Client: The target is an interleukin from the Atlantic sturgeon, with this sequence: MSTDIKQLLQCRNPENLEDYYTPEYEPMCEATALRCFSLELDTWLQNYKGENRNQAENHVECFLDTAGYVAEEAQNQSCNKTCEEYDTKKSQQFLHALENFIQESISNK

My starting antibody Fv, numbered sequentially along each chain, is: VH: EVQLVESGGGLVQPGGSLRLSCAASGFFLDVAGIHWVRQAPGKGLEWVAYIKPSDGDIDYADSVKGRFTISADTSKNTAYLQMNSLRAEDTAVYYCSRNRYYRSTDPVLAYWGQGTLVTVSS VL: DIQMTQSPSSLSASVGDRVTITCRASQAIGNNLAWYQQKPGKAPKLLIYAASNLQSGVPSRFSGSGSGTDFTLTISSLQPEDFATYYCQSTSSPATFGQGTKVEIK

A model of the two together, with the target as the first chain:
């Protein structure tokens, strides 16, 4: 997961002006946050107009595979939030926040 | 681990209706392509329907268009097949399956449920 | 729609035999072909995708070849657990399955 996000940060996408819901780390909402990141990352890829699209696709595929598995382990926590309740960020800030979320998730294990 | 569990099969009379469920775990249904595939007793496999919730992509086999409706409730991580105007030739084991890749352009069916039997008989 | 025709419809073979199953598409499909194994009472299992790529966890005795309209699944040395029906499938849209090939032990 973290390695894939580092690679996506190297994939420049200057024409992507969309806002992406960007969860902050909360232990009780880890599964909800991963679902939200997964939806937003799927949209990010659809809006990707940069070079090396195939590389970006492969990293997104790897993230999505792992996120569903990781979220299954967190499924016993009850979370009141929806994706729309999180602040939004542009493409690069969204990817940086995702990387930080993954690092914080690992550290709290 | 990816798991798909079908339910809702049973005996129904011709002209009747039935709703099948496919409960997914180990992945977010939102971003995955889900298929229904059926197999009549002693017969081969027949593709029935497709959905990818995040894209709104839906497609049907000609044999079921207008009678079957595929849908999803992503909050329950569950896909559905609503079957109306059922006929004897709809008798089959119904499987749900997920694409190998999250991209919806390649129907390579890597993950399968156990199937649920639908019998349409007088 | 693309029609997929498998050959033979059934075969009998001994453990250790080399088994070959063919699949013909009604029009060219490039390498857009998958192979599945199905045992009685079980769901299908993906063996091969993109005509020749082995799915993770599938034994190396299985291999696929071909492109265009003519495709082959080969089991290099048949094992007792390889009793099954095998299906080819066009992975061009719409998905279309062959009629199946039943492999039985002598």
């Amino acid at each position: 997961m973290s390695t894939d996000i580092k690679q996506l940060l190297q994939c420049r996408n200057p024409e992507n002006l969309e806002d992406y819901y960007t969860p902050e780390y909360e232990p009780m909402c880890e599964a909800t946050a991963l679902r939200c990141f997964s939806l937003e990352l799927d949209t990010w890829l659809q809006n990707y107009k940069g070079e090396n699209r195939n590389q970006a696709e492969n990293h997104v595929e790897c993230f999505l595979d792992t996120a569903g598995y990781v979220a299954e382990e967190a499924q016993n926590q009850s979370c009141n939030k929806t994706c729309e309740e999180y602040d939004t960020k542009k493409s690069q800030q969204f990817l940086h926040a995702l990387e930080n979320f993954i690092q914080e998730s690992i550290s709290n294990k | 681990e990816v798991q798909l569990v079908e339910s809702g099969g049973g005996l129904v009379q011709p002209g009747g209706s039935l709703r099948l469920s496919c409960a997914a775990s180990g992945f977010f249904l939102d971003v995955a392509g889900i298929h229904w595939v059926r197999q009549a007793p002693g017969k081969g496999l027949e593709w029935v329907a497709y959905i990818k919730p995040s894209d709104g992509d839906i497609d049907y086999a000609d044999s079921v268009k207008g009678r079957f409706t595929i849908s999803a409730d992503t909050s329950k991580n569950t896909a559905y097949l609503q079957m109306n105007s059922l006929r004897a030739e709809d008798t089959a084991v119904y499987y749900c399956s997920r694409n190998r890749y999250y991209r919806s352009t390649d129907p390579v069916l890597a993950y399968w449920g156990q199937g649920t039997l639908v019998t349409v008989s007088s | 729609d693309i029609q997929m025709t498998q050959s033979p419809s059934s075969l009998s073979a001994s453990v250790g035999d080399r088994v070959t199953i063919t699949c013909r598409a009604s029009q060219a499909i490039g390498n857009n072909l998958a192979w599945y194994q199905q045992k009685p009472g079980k769901a299908p299992k993906l063996l091969i995708y993109a005509a020749s790529n082995l799915q993770s966890g599938v034994p190396s005795r299985f291999s696929g070849s071909g492109s265009g309209t003519d495709f082959t699944l080969t089991i290099s040395s048949l094992q007792p657990e390889d009793f099954a029906t095998y299906y080819c499938q066009s992975t061009s849209s719409p998905a279309t399955f062959g009629q199946g090939t039943k492999v039985e032990i002598k």

Where does it sit?

Consultant: On a helical surface spanning target Leu34 to Gln46 and Glu57 to Glu73, where acidic residues surround exposed leucines. The VH loops make the contacts. All structures and binding effects here are computed, and none is measured.

Client: What about VH aspartate in place of Phe28, lysine in place of Ser54 and glutamate in place of Asp55?

Consultant: Phe28 nestles among target Leu34, Arg35, Ser38, Ala67, Gly68 and Ala71, while Ser54 and Asp55 hydrogen-bond to target Asp42 and Gln46, respectively. Predicted binding is greatly reduced, and no reliable pose emerges. Putting charge into the ring's largely nonpolar seat is a plausible cause.

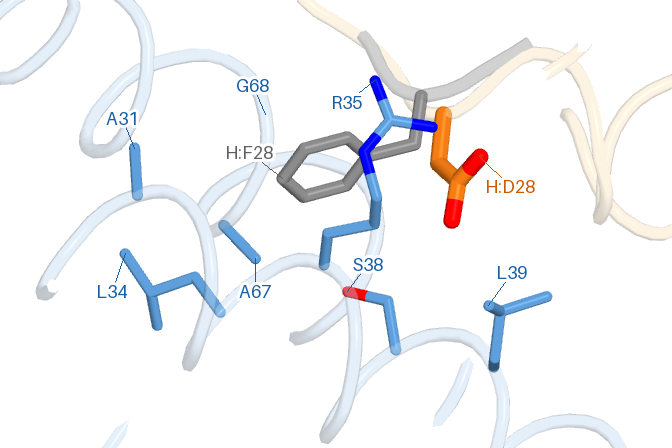
VH aspartate in place of Phe28, overlaid on the earlier pose near target Leu34, Arg35 and Ala67, with the old side chain gray, the new orange and the target blue. Only one of the repeated predictions is pictured each time, with dashes for its possible hydrogen bonds; a bond that most other predictions lack is treated as absent in the text.

Client: And only lysine in place of VH Ser54?

Consultant: Replacing that hydrogen-bond partner of target Asp42 improves predicted binding, making this the best design so far. Lysine forms a salt bridge with Asp42, hydrogen-bonds to target Thr43 and lies against Leu39. Its length and positive charge probably suit this acidic edge.

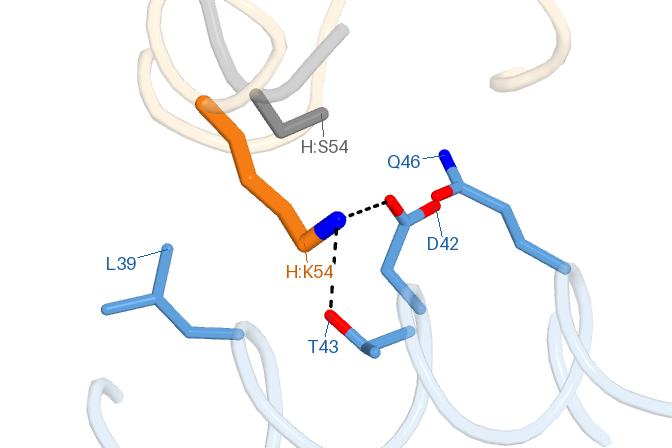
VH lysine in place of Ser54, with target Leu39, Asp42 and Thr43.

Client: Keeping that lysine, what about leucine in place of VH Val31?

Consultant: Valine touches target Leu39, Asp42 and Leu64. The modelled interaction gets much weaker. Leucine also reaches target Ser38, but VH Lys52 loses its salt bridge to Asp42, and VH Arg103 comes near the like-charged target Arg53. The extra bulk may unsettle these neighbours.

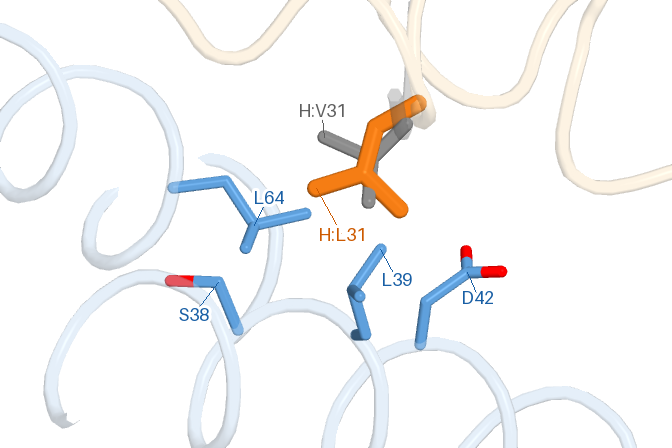
VH leucine in place of Val31, with target Ser38, Leu39, Asp42 and Leu64.

Client: How about VH leucine in place of Phe27, tyrosine in place of Phe28 and tryptophan in place of Tyr101?

Consultant: Phe27 grazes target Gly68 and Glu72, Phe28 fills its seat by Ala67, and Tyr101 now just brushes Glu61. Predicted affinity decreases sharply, with no dependable pose. The added hydroxyl at VH 28 may fit poorly, though any of the mutations could contribute.

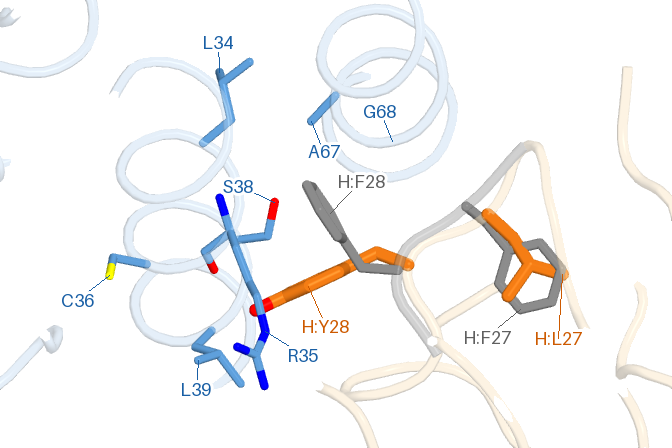
VH tyrosine in place of Phe28 and leucine in place of Phe27, overlaid on the earlier pose near target Arg35, Ala67 and Gly68.

Client: And leucine in place of VH Phe27 by itself?

Consultant: The ring only skims target Gly68 and Glu72. Predicted binding is weaker. Leucine keeps a faint touch on Gly68; such light contacts explain little, so phenylalanine may help shape the loop.

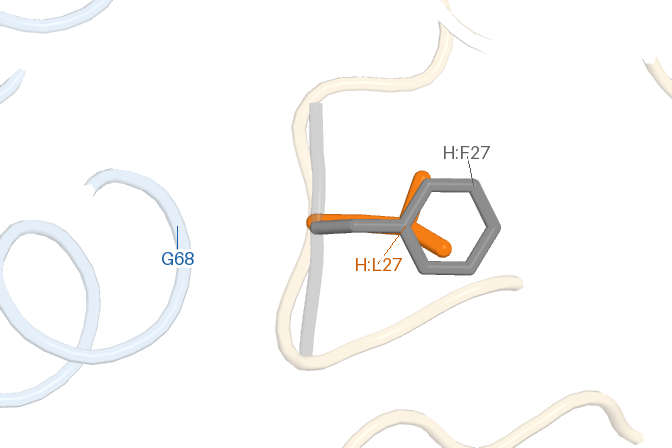
VH leucine in place of Phe27, with target Gly68.

Client: What of VH leucine in place of Asp30 and threonine in place of Arg103?

Consultant: Asp30 forms a salt bridge with target Arg35 and touches Leu39; Arg103 pairs with target Glu57. Predicted affinity decreases. Leucine retains the packing and threonine meets target Leu45 and Glu61, but that apparently cannot repay the lost charge pairs.

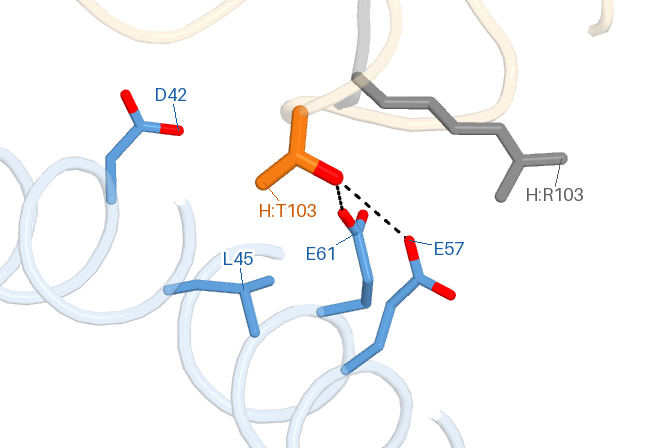
VH threonine in place of Arg103, with target Leu45, Glu57 and Glu61.

Client: Suppose VH has arginine in place of both Gly26 and Tyr102?

Consultant: Gly26 makes a backbone hydrogen bond to target Glu72. Tyr102 rests on target Glu61, Leu64 and Asp65, hydrogen-bonding to Asp65. Predicted binding is far weaker and the pose uncertain. Positive charge alone seems insufficient, even beside acidic residues.

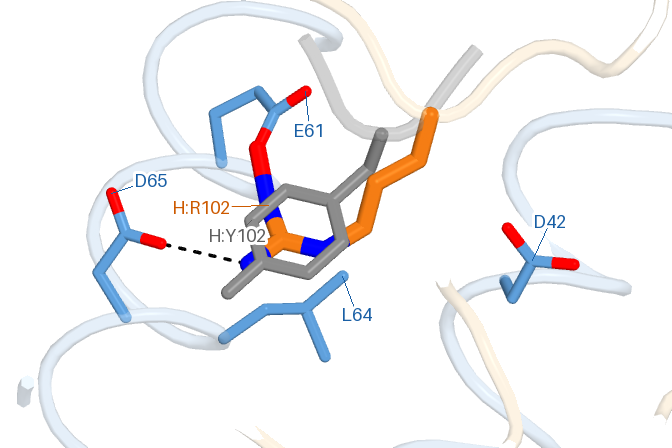
VH arginine in place of Tyr102, with target Glu61, Leu64 and Asp65.

Client: What about VH tyrosine in place of Phe27, phenylalanine in place of Lys54 and histidine in place of Tyr102?

Consultant: Phe27 grazes target Gly68, Lys54 pairs with Asp42, and Tyr102 covers Leu64. The modelled interaction weakens greatly, leaving no trustworthy pose. Phenylalanine cannot make lysine's salt bridge, which is probably part of the reason.

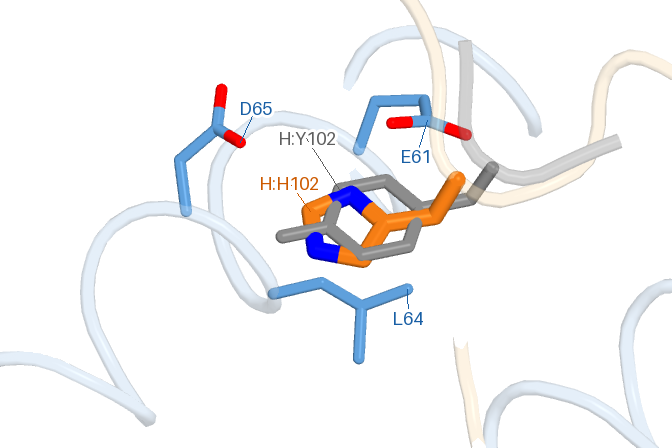
VH histidine in place of Tyr102, with target Glu61, Leu64 and Asp65.

Client: And VH aspartate in place of Gly26, serine in place of Phe27 and glycine in place of Asp30?

Consultant: Gly26 and Phe27 sit by target Glu72, and Asp30 pairs with Arg35. There is a large decrease in predicted affinity, without a settled pose. Bringing acid near Glu72 while removing it from Arg35 could hurt at both ends of the loop.

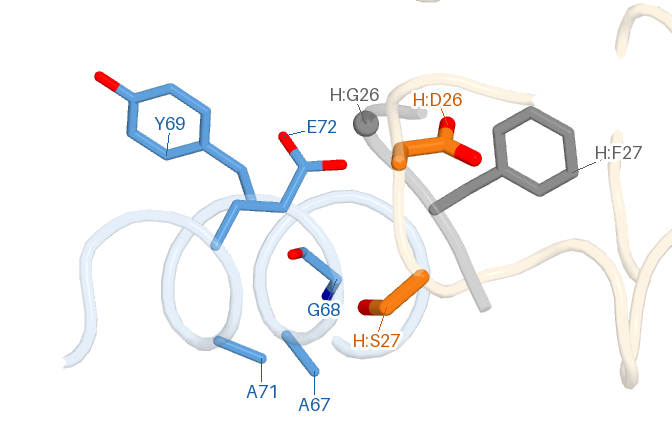
VH aspartate in place of Gly26 and serine in place of Phe27, overlaid on the earlier pose near target Gly68, Tyr69 and Glu72.

Client: What happens with VH leucine in place of Val31 and tyrosine in place of Arg103?

Consultant: Val31 touches target Leu39, Asp42 and Leu64, and Arg103 pairs with Glu57. Predicted binding is stronger, so both join the best design so far. Tyrosine spans target Leu45, Glu57, Val60 and Leu64, hydrogen-bonding to Asp42 and, through the backbone, Glu61. Leucine adds Ser38. This broad packing seems to outweigh several lost salt bridges. Since leucine alone reduces predicted binding, the gain likely needs tyrosine, by itself or in partnership.

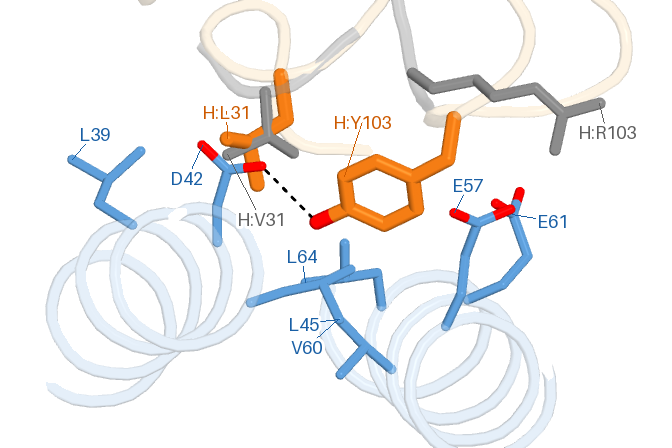
VH tyrosine in place of Arg103 and leucine in place of Val31, with target Asp42, Leu45, Val60 and Leu64.

Client: From there, what about VH isoleucine in place of Gly26, phenylalanine in place of Leu31 and leucine in place of Tyr102?

Consultant: Gly26 bonds to target Glu72, Leu31 sits between Leu39 and Leu64, and Tyr102 lies on Glu61 and Leu64. Predicted binding is much reduced. The replacements at VH 31 and 102 keep their partners, and isoleucine shifts to target Gly68 and Tyr69. VH Lys54 loses its bond to Thr43, but the contacts hardly explain so large a drop.

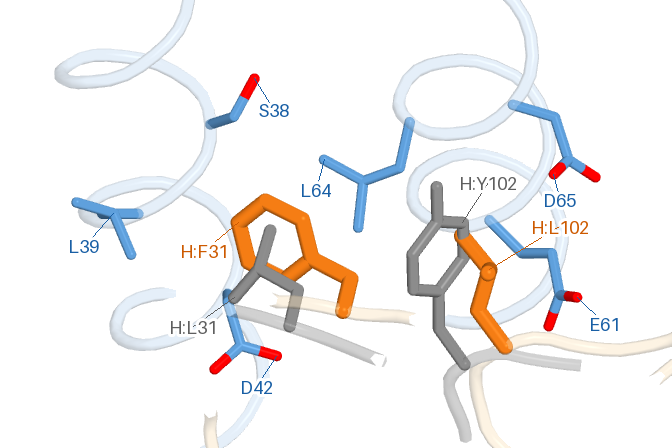
VH phenylalanine in place of Leu31 and leucine in place of Tyr102, with target Leu39, Glu61 and Leu64.

Client: And VH threonine in place of Ile58, isoleucine in place of Tyr101 and proline in place of Tyr103?

Consultant: Ile58 has no lasting target contact, Tyr101 touches target Glu61, and Tyr103 fills the patch around Val60. Predicted affinity falls steeply. Isoleucine reaches target Glu61 and Leu64 and threonine stays clear, but proline merely brushes Glu57. Losing tyrosine's packing and hydrogen bonds is the likeliest cause.

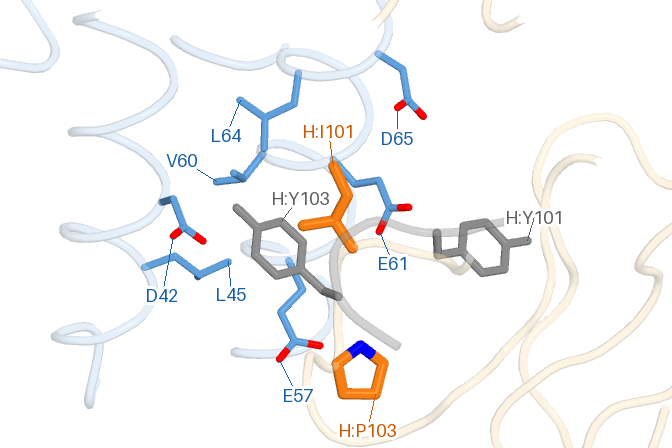
VH proline in place of Tyr103 and isoleucine in place of Tyr101, with target Glu57, Val60, Glu61 and Leu64.

Client: How about VH phenylalanine in place of Asp55, methionine in place of Tyr101 and tryptophan in place of Tyr102?

Consultant: Asp55 hydrogen-bonds to target Gln46, uncomfortably near Asp42, and both tyrosines touch Glu61. The modelled interaction gets far weaker. With no credible pose, the cause is unclear; the lost bond or the added bulk could matter.

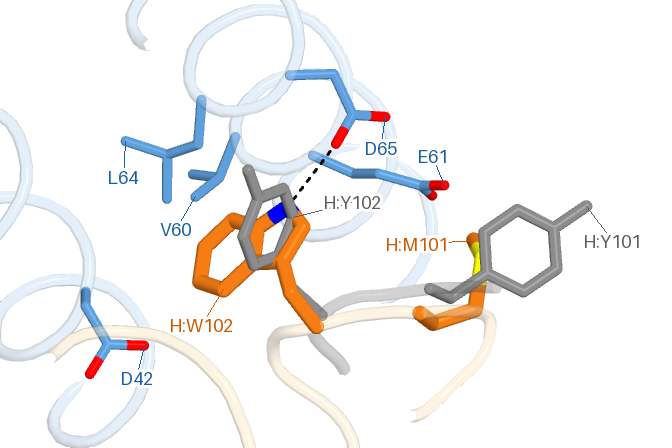
VH tryptophan in place of Tyr102 and methionine in place of Tyr101, with target Glu61, Leu64 and Asp65.

Client: What about VH glutamate in place of Asp30 and tryptophan in place of Tyr103?

Consultant: Asp30 pairs with target Arg35, and Tyr103 stretches from Asp42 to Glu61. Predicted binding is markedly weaker. Glutamate keeps the salt bridge and tryptophan still bonds to Asp42, yet the backbone bonds from VH 102 and 103 to Glu61 disappear, as does VH Thr74's bond to Arg35. The larger side chains may displace the loops.

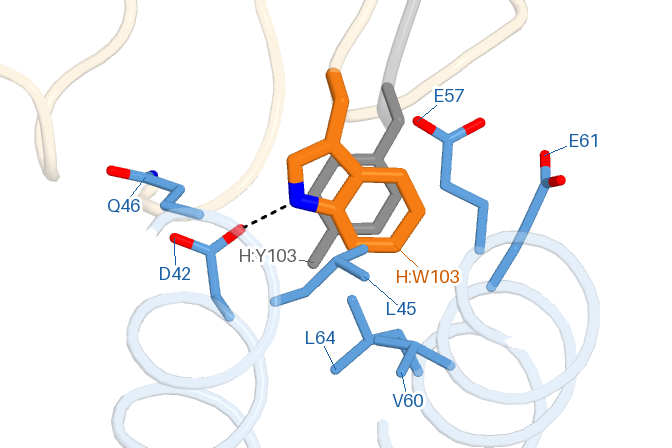
VH tryptophan in place of Tyr103, with target Asp42, Leu45, Val60 and Glu61.

Client: And VH phenylalanine in place of Asp30, valine in place of Leu31 and serine in place of Lys54?

Consultant: All the old residues touch target Leu39, with Asp30 pairing to Arg35 and Lys54 to Asp42. Predicted affinity decreases greatly, and the pose is unresolved. Giving up both salt bridges probably contributes.

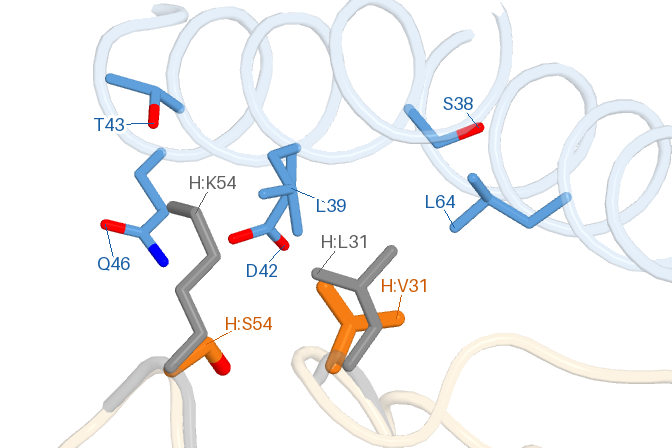
VH valine in place of Leu31 and serine in place of Lys54, overlaid on the earlier pose near target Leu39, Asp42 and Thr43.

Client: What of VH phenylalanine in place of Gly26, serine in place of Gly56 and glutamine in place of Tyr101?

Consultant: Gly26 has its backbone bond to target Glu72, Gly56 makes no steady contact, and Tyr101 touches Glu61. Predicted binding is improved, and this variant becomes the best design so far. Phenylalanine keeps the bond and adds packing against target Tyr69 and Glu72; glutamine still touches Glu61, and serine stays away. The new ring is a plausible source of the gain, though no variant isolates it.

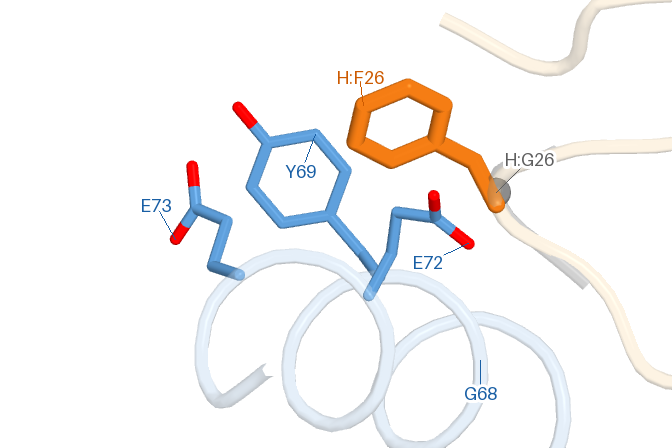
VH phenylalanine in place of Gly26, with target Tyr69 and Glu72.

Client: On that design, what about glycine in place of VH Leu31?

Consultant: Leucine contacts target Ser38, Leu39, Asp42 and Leu64. The modelled interaction gets much weaker. Glycine scarcely reaches Leu39 and Asp42, and VH Tyr103 loses its hydrogen bonds and its Val60 contact. Leucine therefore seems to brace the tyrosine.

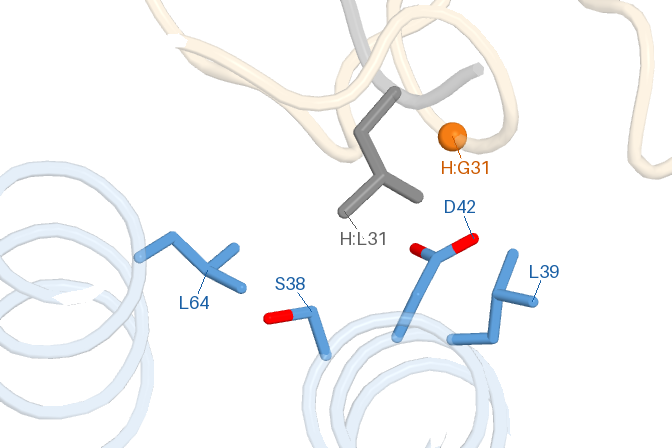
VH glycine in place of Leu31, with target Ser38, Leu39, Asp42 and Leu64.

Client: Which design is best overall?

Consultant: The one carrying VH Phe26, Leu31, Lys54, Ser56, Gln101 and Tyr103, with VL unchanged. Its modelled interface is confident, and its predicted binding is far stronger than at the start. Its sequence is: VH: EVQLVESGGGLVQPGGSLRLSCAASFFFLDLAGIHWVRQAPGKGLEWVAYIKPKDSDIDYADSVKGRFTISADTSKNTAYLQMNSLRAEDTAVYYCSRNRQYYSTDPVLAYWGQGTLVTVSS VL: DIQMTQSPSSLSASVGDRVTITCRASQAIGNNLAWYQQKPGKAPKLLIYAASNLQSGVPSRFSGSGSGTDFTLTISSLQPEDFATYYCQSTSSPATFGQGTKVEIK

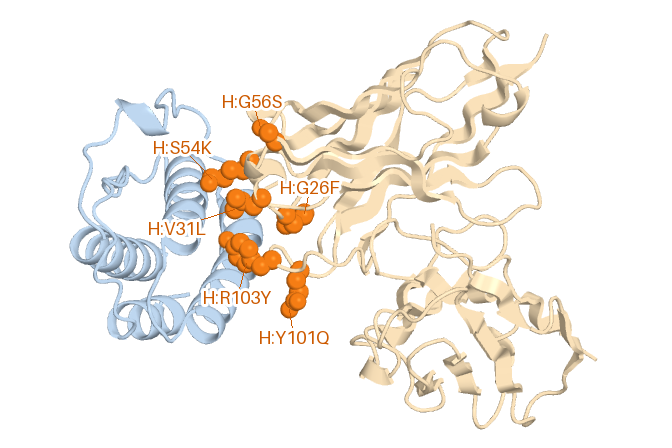
The whole final complex, target pale blue and binder pale orange, with side chains that differ from the start as orange spheres.

Client: So what does this target want from a binder?

Consultant: The predictions favor aromatic packing flanked by matched charges. In VH, that means Phe28 beside target Ala67 and Gly68, Tyr102 over Glu61 and Leu64, and Tyr103 across Leu45 and Val60, supported by Leu31. Lys54 meets target Asp42, Asp30 meets Arg35, and Phe26 may extend the contact to Tyr69.

They disfavor leucine at VH 27, glycine at 31, and leucine at 31 while arginine remains at 103. Variants that replace Phe28, Asp30, Tyr102 or Tyr103 also fare worse, always alongside other mutations, so retaining those residues is the cautious choice.